The target is 1,4-dihydroxy-2-naphthoyl-CoA hydrolase from Burkholderiales.

Target sequence: MRDMKTPSSPPGAEIGFAWPIRVYYEDTDAGGIVFYANYLKFFERARTEWLRACGIEQGRLARETGTLFIVSSTALDYRSPARLDDLLTIVSRIERLGRASVDFAQEAWRDGTLLATGTIRVGCVDAAALRPTAIAPAVLAALRRGPPDTRPNNGAGNTGTGVSTAGI

Starting minibinder sequence: SQEELFMEFWRLYKELAPVPTPEQKADLYELNDMFDEVLDIENTDPEKAREIIEKGLEMVRKALQ

Co-folded model of the target and the binder:
Amino acid sequence: MRDMKTPSSPPGAEIGFAWPIRVYYEDTDAGGIVFYANYLKFFERARTEWLRACGIEQGRLARETGTLFIVSSTALDYRSPARLDDLLTIVSRIERLGRASVDFAQEAWRDGTLLATGTIRVGCVDAAALRPTAIAPAVLAALRRGPPDTRPNNGAGNTGTGVSTAGI
Amino acid sequence: SQEELFMEFWRLYKELAPVPTPEQKADLYELNDMFDEVLDIENTDPEKAREIIEKGLEMVRKALQ
Repeated sequence: MRDMKTPSSPPGAEIGFAWPIRVYYEDTDAGGIVFYANYLKFFERARTEWLRACGIEQGRLARETGTLFIVSSTALDYRSPARLDDLLTIVSRIERLGRASVDFAQEAWRDGTLLATGTIRVGCVDAAALRPTAIAPAVLAALRRGPPDTRPNNGAGNTGTGVSTAGI
Repeated sequence: SQEELFMEFWRLYKELAPVPTPEQKADLYELNDMFDEVLDIENTDPEKAREIIEKGLEMVRKALQ
């Protein structure tokens, strides 16, 4: 639980997993503004880095479990543009965690300005049949614990899962 | 078959709006719970799983109208 009334960072950064994204030329259109679909890529990178911070590598997970995560639906709301060279903070949190699906709420911030929000539903499927299947227990446990705390460079602080499974 | 009904439920469930209206939100959460319950019990209580699938199909079809 976190008191949001005293943050020195974007309002949402202290509630969820935060990941920095620098806007590059490849992310923008000719006007130097981020092409709106690229927010989906920024959000996906943040979800991937959340799992990595929990010790979960999605490539290994897929090979070991035979399961894939698929995005089954997305909705984005665009509030203000992002431009070349902006440093964004992507804040991710879980709105709902089920046995075979996860609903993420994700935000893109530039300093204190909210640029975009998204709701992303991710399903877990068997890779061969594309049939819904349970999320690996290690991934569920990691997602239930929430993101690692605000100790990004504490070598002793990563005592977490140690489990060689699971991904997003 | 039951598997065919389950896969149809899954297919239609994926078509639900990613941002539900306020009226749809309770239904979406209930459908999520029903789907999860089917996965938990389909091998141990297949008769109950079928009942949940059939109710879920009815609900999701109505939600997609």

All structures and binding outcomes here are computed predictions, and none has been measured.

The first trial is D33Q, and the binder is predicted to hold the target far more loosely than the starting design does. Asp33, on the binder's second helix, forms a salt bridge with target Arg96. Glutamine can still hydrogen-bond but has no charge, so a weaker attraction to the arginine is a plausible cause. The variant has no reliable bound structure in which to check this, and the starting design remains the running best.

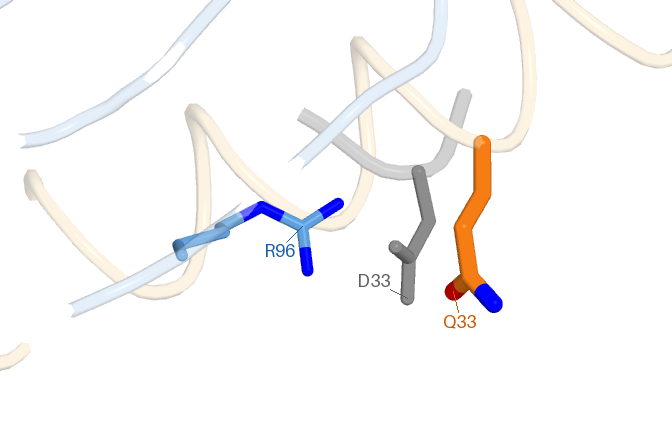
D33Q beside target Arg96, with the variant laid onto the earlier design's pose, the old side chain in gray, the new one in orange and the target's residues in blue. The close-ups each come from a single predicted structure, whose polar contacts are dashed; the text counts only contacts that most of the models share.

Once V19E is in place, the binder is expected to bind far more weakly. Val19 lies in the loop after the binder's first helix and only grazes target Ala75 and Thr119. Neither offers a positive charge to compensate a glutamate for shedding water. That may be the cost, although the variant's placement is too uncertain to say where Glu19 goes.

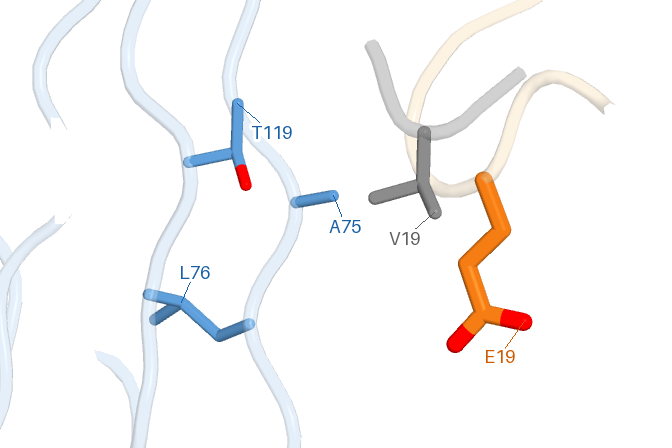
V19E overlaid on the earlier pose, with target Ala75, Leu76 and Thr119.

The predicted effect of L16D/N32E on affinity is strongly detrimental. Binder Leu16, at the end of the first helix, brushes target Ser73 and Arg121, while binder Asn32, on the second helix, rests against target Arg96. Adding acids near arginines looks attractive, yet no dependable complex emerges. A salt bridge needs suitable geometry as well as opposite charges, and either mutation could be responsible.

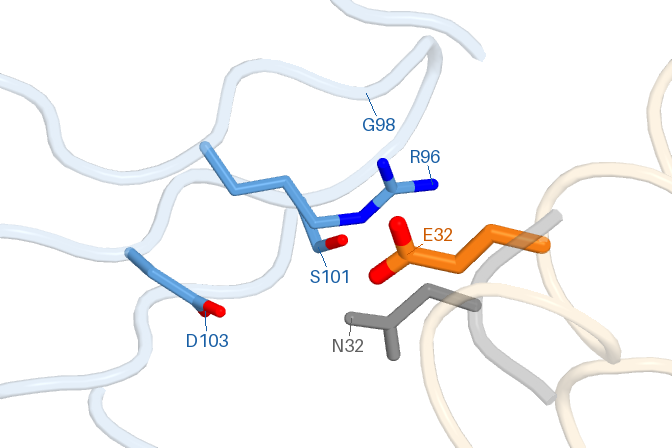
N32E overlaid on the earlier pose, with target Arg96, Gly98, Ser101 and Asp103.

F6H/D36N modifies both interface helices, and the binder's computed affinity falls steeply. Its Phe6 lies against target Arg131 and Pro132, and its Asp36 sits against the target's Gly98 and Arg99 loop, hydrogen-bonding to the Arg99 backbone. Histidine makes the first contact more polar, and asparagine removes the charge from the second. Both could hurt, but the new contacts cannot be placed with confidence.

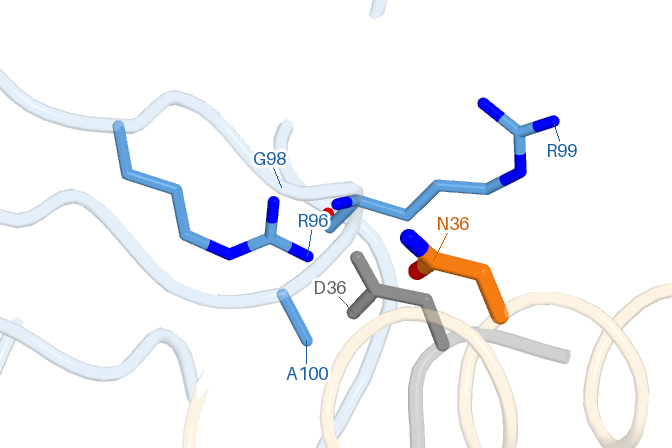
D36N overlaid on the earlier pose, with target Arg96, Gly98, Arg99 and Ala100.

If N32L/D40Y is built into the binder, the target is predicted to find it a far looser partner. Leucine removes the polar amide next to target Arg96, and tyrosine cannot reproduce the salt bridge from Asp40, on the binder's second helix, to target Arg99. Losing polar partners for two arginines may explain the drop, though there is no trustworthy pose to confirm it.

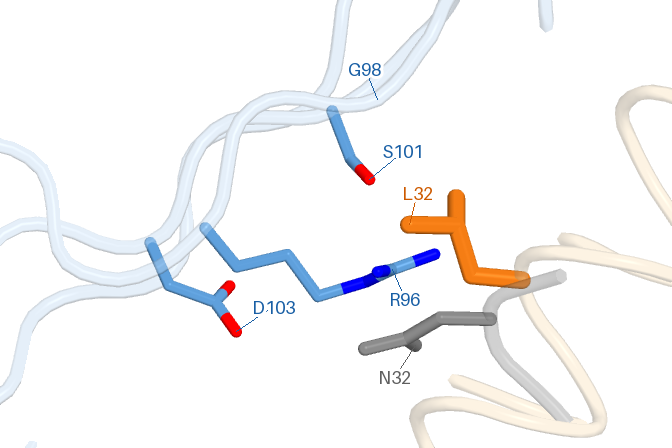
N32L overlaid on the earlier pose, with target Arg96, Gly98, Ser101 and Asp103.

As for N32Q/E42I, the modelled binder holds the target much more loosely. Glutamine keeps the amide that lay against target Arg96 but extends it by one carbon. Isoleucine removes the charge with which Glu42, on the binder's second helix, pairs with target Arg131. That is the larger chemical change, but with two mutations and an unresolved binding mode, the milder one cannot be cleared.

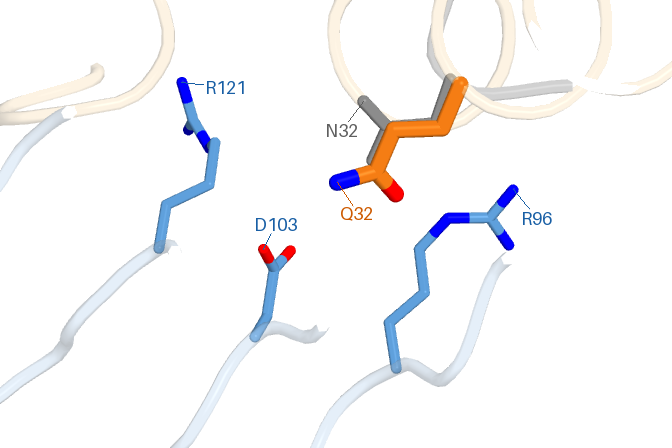
N32Q overlaid on the earlier pose, with target Arg96, Asp103 and Arg121.

Once the binder carries D33Y/D36V, its predicted binding is far weaker. Two acids a helical turn apart disappear together: tyrosine cannot form the salt bridge to target Arg96, and the valine side chain cannot accept a hydrogen bond from the target's Arg99 backbone. The variant finds no convincing placement, which is consistent with this basic patch preferring acidic partners.

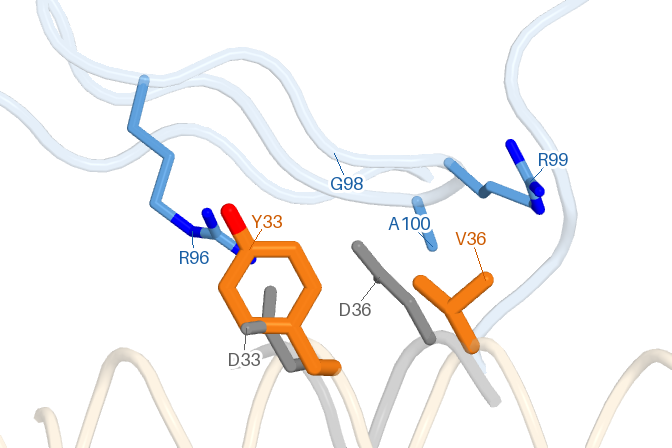
D33Y/D36V overlaid on the earlier pose, with target Arg96, Gly98, Arg99 and Ala100.

The expected effect of K14N/L28Y on affinity is beneficial. On the binder's first helix, Lys14 simply leans on target Ser72, whereas Asn14 keeps that contact and hydrogen-bonds to both Ser72 and Arg121 of the target. A short, neutral amide plausibly suits an arginine's surroundings better than another positive charge does.

On the second helix, binder Tyr28 touches target Arg121 more lightly than Leu28 did, and elsewhere binder Trp10 gains a contact with target Gly123. The new hydrogen bonds are an appealing explanation, but neither mutation is tested alone. Both are carried forward in the new running best.

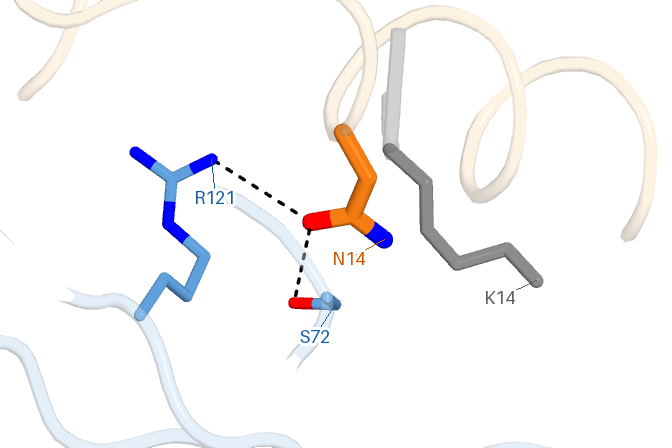
K14N with target Ser72 and Arg121.

The binder is next modified through E3K, and its predicted affinity falls. Glu3, near the start of its first helix, lies along target Arg131 and forms a salt bridge with it. Lysine reverses the charge, presumably exchanging attraction for repulsion, although its actual position is uncertain. The running best keeps Glu3.

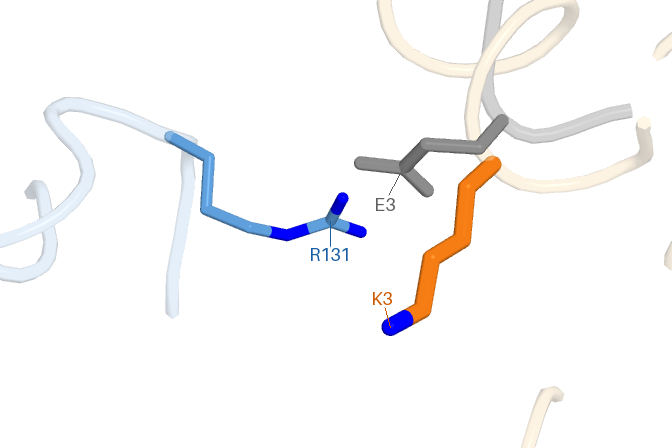
E3K with target Arg131.

If W10Q/L16Y is introduced, the target is expected to find the binder a much looser partner. Trp10, on the binder's first helix, covers target Gly123 and Pro132, the kind of surface that suits a broad, flat ring and that glutamine would cover poorly. In the running best, binder Leu16 has a backbone hydrogen bond with target Ser73. Tyrosine could in principle keep this, but the complex is too poorly defined to tell whether its bulk is tolerated.

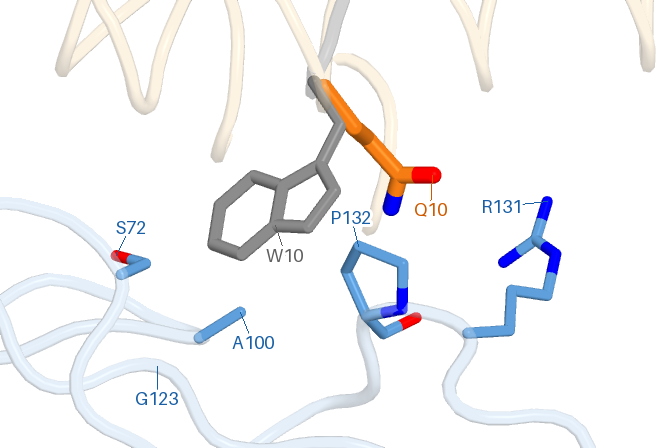
W10Q overlaid on the earlier pose, with target Ser72, Ala100, Gly123, Arg131 and Pro132.

In the case of E3Y/E42D, the binder is computed to bind far more loosely. Its Glu3 and Glu42 both form salt bridges with target Arg131, one from each interface helix. Tyrosine removes one charge, and aspartate shortens the reach of the other. No reliable pose results, so the weakening of both bridges is an inference from chemistry.

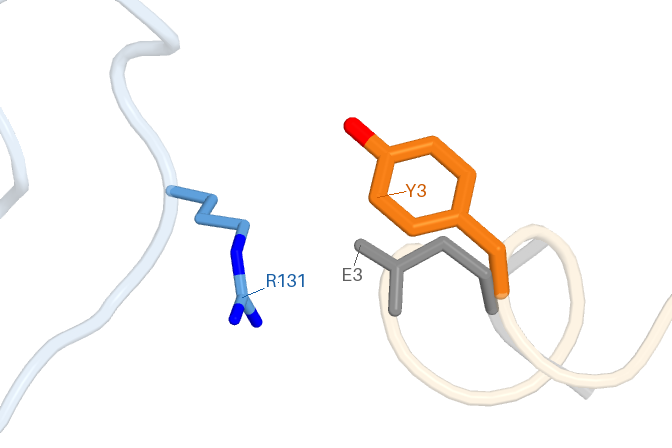
E3Y with target Arg131.

Once E3F is made on its own, predicted binding is weaker. Phenylalanine might lie against target Arg131, though the prediction does not settle its placement, and it cannot form a salt bridge. Since a neutral ring and a positive lysine both do worse than glutamate, the negative charge at binder position 3 probably matters in itself.

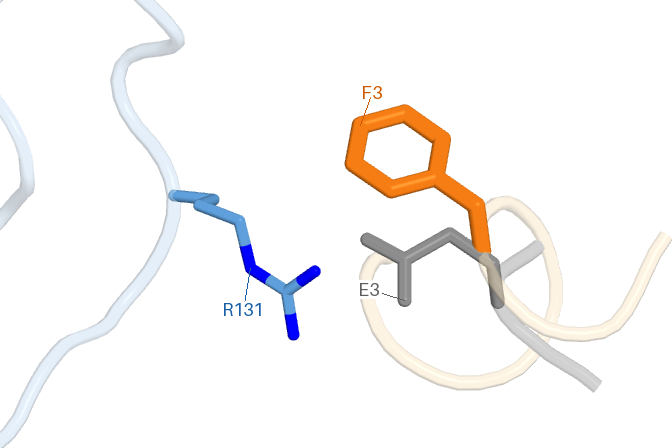
E3F with target Arg131.

From F35Q/L39F, essentially no effect on affinity is expected. Both positions are on the binder's second helix. Phe35 rests on target Pro132, while Gln35 makes no lasting contact with the target. Meanwhile binder Leu39, which touches target Ala100, becomes a phenylalanine that spreads across target Arg99, Ala100, Pro132 and Thr133.

Binder Trp10 also reaches target Ala100, and binder Leu16 gains a backbone hydrogen bond with target Arg121. The added ring may compensate for the lost one, but the broader contact brings no net benefit, and neither mutation is carried forward.

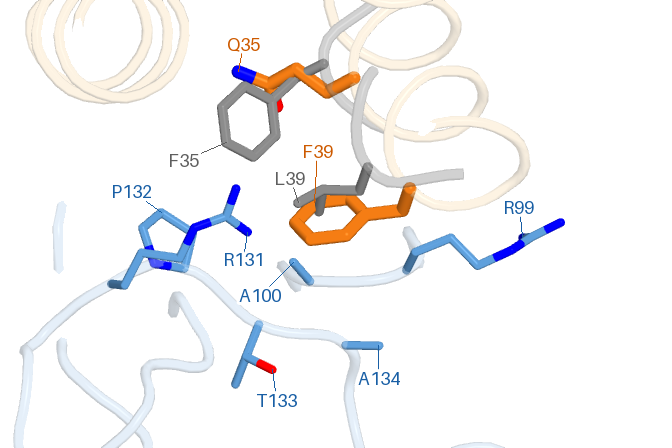
F35Q/L39F with target Arg99, Ala100, Arg131, Pro132, Thr133 and Ala134.

Y13D/D36E alters the binder next, and its modelled affinity drops sharply. Tyr13, on its first helix, lies against target Arg121 and shares a backbone hydrogen bond with it. In the running best, binder Asp36 forms a salt bridge with target Arg96 as well as holding the target's Gly98 and Arg99 loop. Aspartate may be poorly accommodated at position 13, or glutamate may be too long at 36. Without a credible bound structure, both readings stay open.

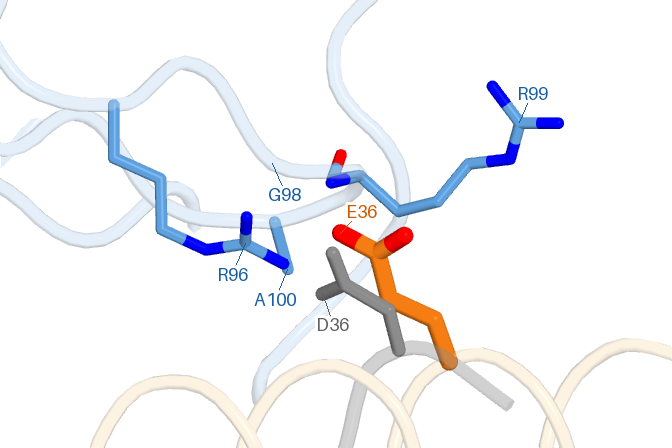
D36E overlaid on the earlier pose, with target Arg96, Gly98, Arg99 and Ala100.

If W10A/E42D is engineered into the binder, it is predicted to make a far looser partner. Alanine strips away the ring that covers target Gly123 and Pro132, and aspartate may fall short of target Arg131. How this variant would sit is unclear. Both replacements of binder Trp10 accompany large losses, suggesting that the ring matters, though each comes with a second mutation.

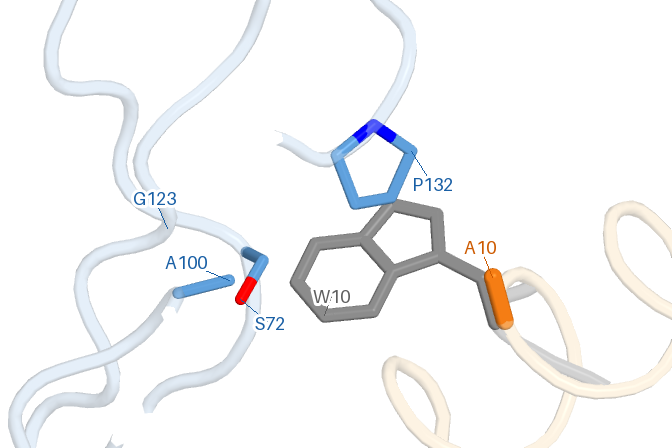
W10A overlaid on the earlier pose, with target Ser72, Ala100, Gly123 and Pro132.

With N32D/D36E, the binder is predicted to hold the target more loosely. Binder Asp32 makes a salt bridge to target Arg96 in place of the hydrogen bond and packing of Asn32. Binder Glu36 makes a salt bridge to target Arg99, but gives up the hydrogen bond to that residue's backbone, along with the contacts to target Gly98 and Arg96.

Farther away, binder Met7 loses contact with target Arg131, and binder Asn14 loses its hydrogen bond to target Arg121. The new salt bridges appear to come at the expense of the overall fit, and the running best stays as it is.

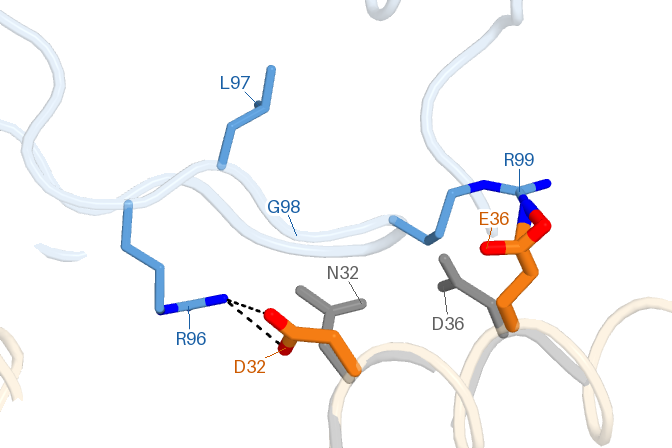
N32D/D36E with target Arg96, Leu97, Gly98 and Arg99, the old binder laid onto the new pose.

Once Y13S is in place, the binder is predicted to bind far more tightly. Ser13 only skims target Arg121, without the packing or backbone hydrogen bond seen with tyrosine. The gains lie elsewhere: binder Ala17 now rests against target Arg121, binder Asn32 hydrogen-bonds to the same arginine, and binder Trp10 reaches target Ser101. A reasonable inference is that the tyrosine ring was obstructing a better arrangement.

The salt bridge from binder Asp33 to target Arg96 disappears, so it is dispensable in this setting despite the earlier D33Q result. Y13S joins K14N/L28Y in the running best.

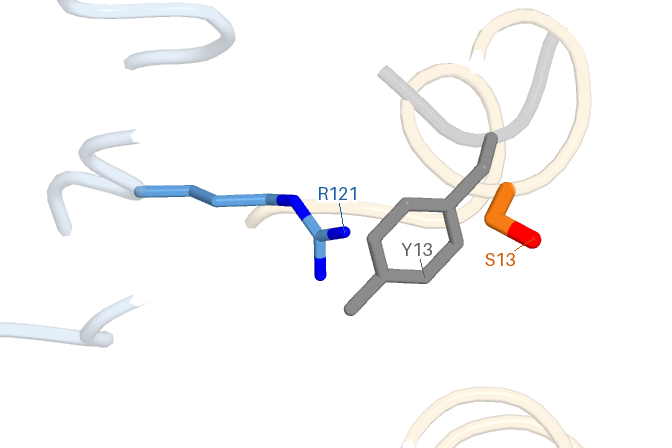
Y13S with target Arg121.

The computed effect of S13I/I53L on affinity is beneficial. Binder Ile13, like serine, makes only glancing contact with target Arg121, and position 53, on the binder's third helix, has no persistent target contact before or after. Binder Val19 now settles against target Thr119. The contacts at the mutated positions do not explain the gain, and neither mutation can take sole credit. Both are kept.

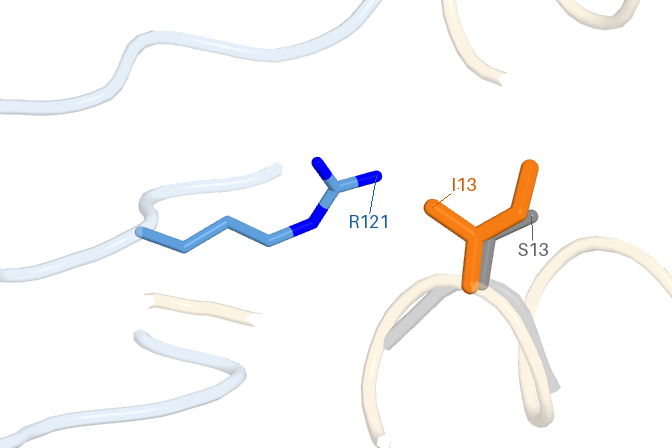
S13I with target Arg121.

The best design overall carries Y13I/K14N/L28Y/I53L relative to the start. It is predicted to bind far better, with a confidently modelled interface.

Final sequence: SQEELFMEFWRLINELAPVPTPEQKADYYELNDMFDEVLDIENTDPEKAREILEKGLEMVRKALQ

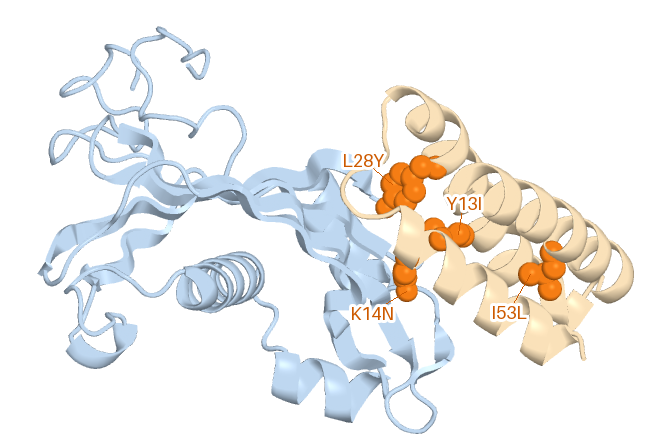
The whole final complex, with the target in pale blue, the binder in pale orange and the side chains that differ from the start as orange spheres.

The predictions favor a binder that meets this target's arginines with well-placed acids. Binder Glu3 and Glu42 pair with target Arg131, binder Asp40 pairs with target Arg99, and the short binder Asp36 hydrogen-bonds to the Arg99 backbone. Of these, only Glu3 is supported by single mutations. Alongside the acids, the predictions favor large nonpolar side chains around target Pro132, supplied by binder Phe6, Met7, Trp10 and Phe35, with Leu39 against target Thr133 and Ala134. Losing the ring at binder position 35 is tolerated when one is added at 39.

Around target Arg121, neutral hydrogen-bonding groups are favored. In the final model, binder Asn14, Tyr28 and Asn32 all bond to it, with Asn14 also reaching target Ser72 and Tyr28 reaching target Asp103. Binder position 13 does best with an uncharged side chain smaller than tyrosine, and the binder's nonpolar Pro18 and Val19 cover the target strands around Thr119.

The predictions argue against removing the charge at binder position 3, placing an acid at 19 and, less certainly, shrinking Trp10 or changing Asn32, Asp36 or Glu42. Asp33 is also safer kept, although its salt bridge does not persist. Extra acids are not favored merely because the target site is rich in arginine: each needs the length and position to fit without disturbing the contacts around it.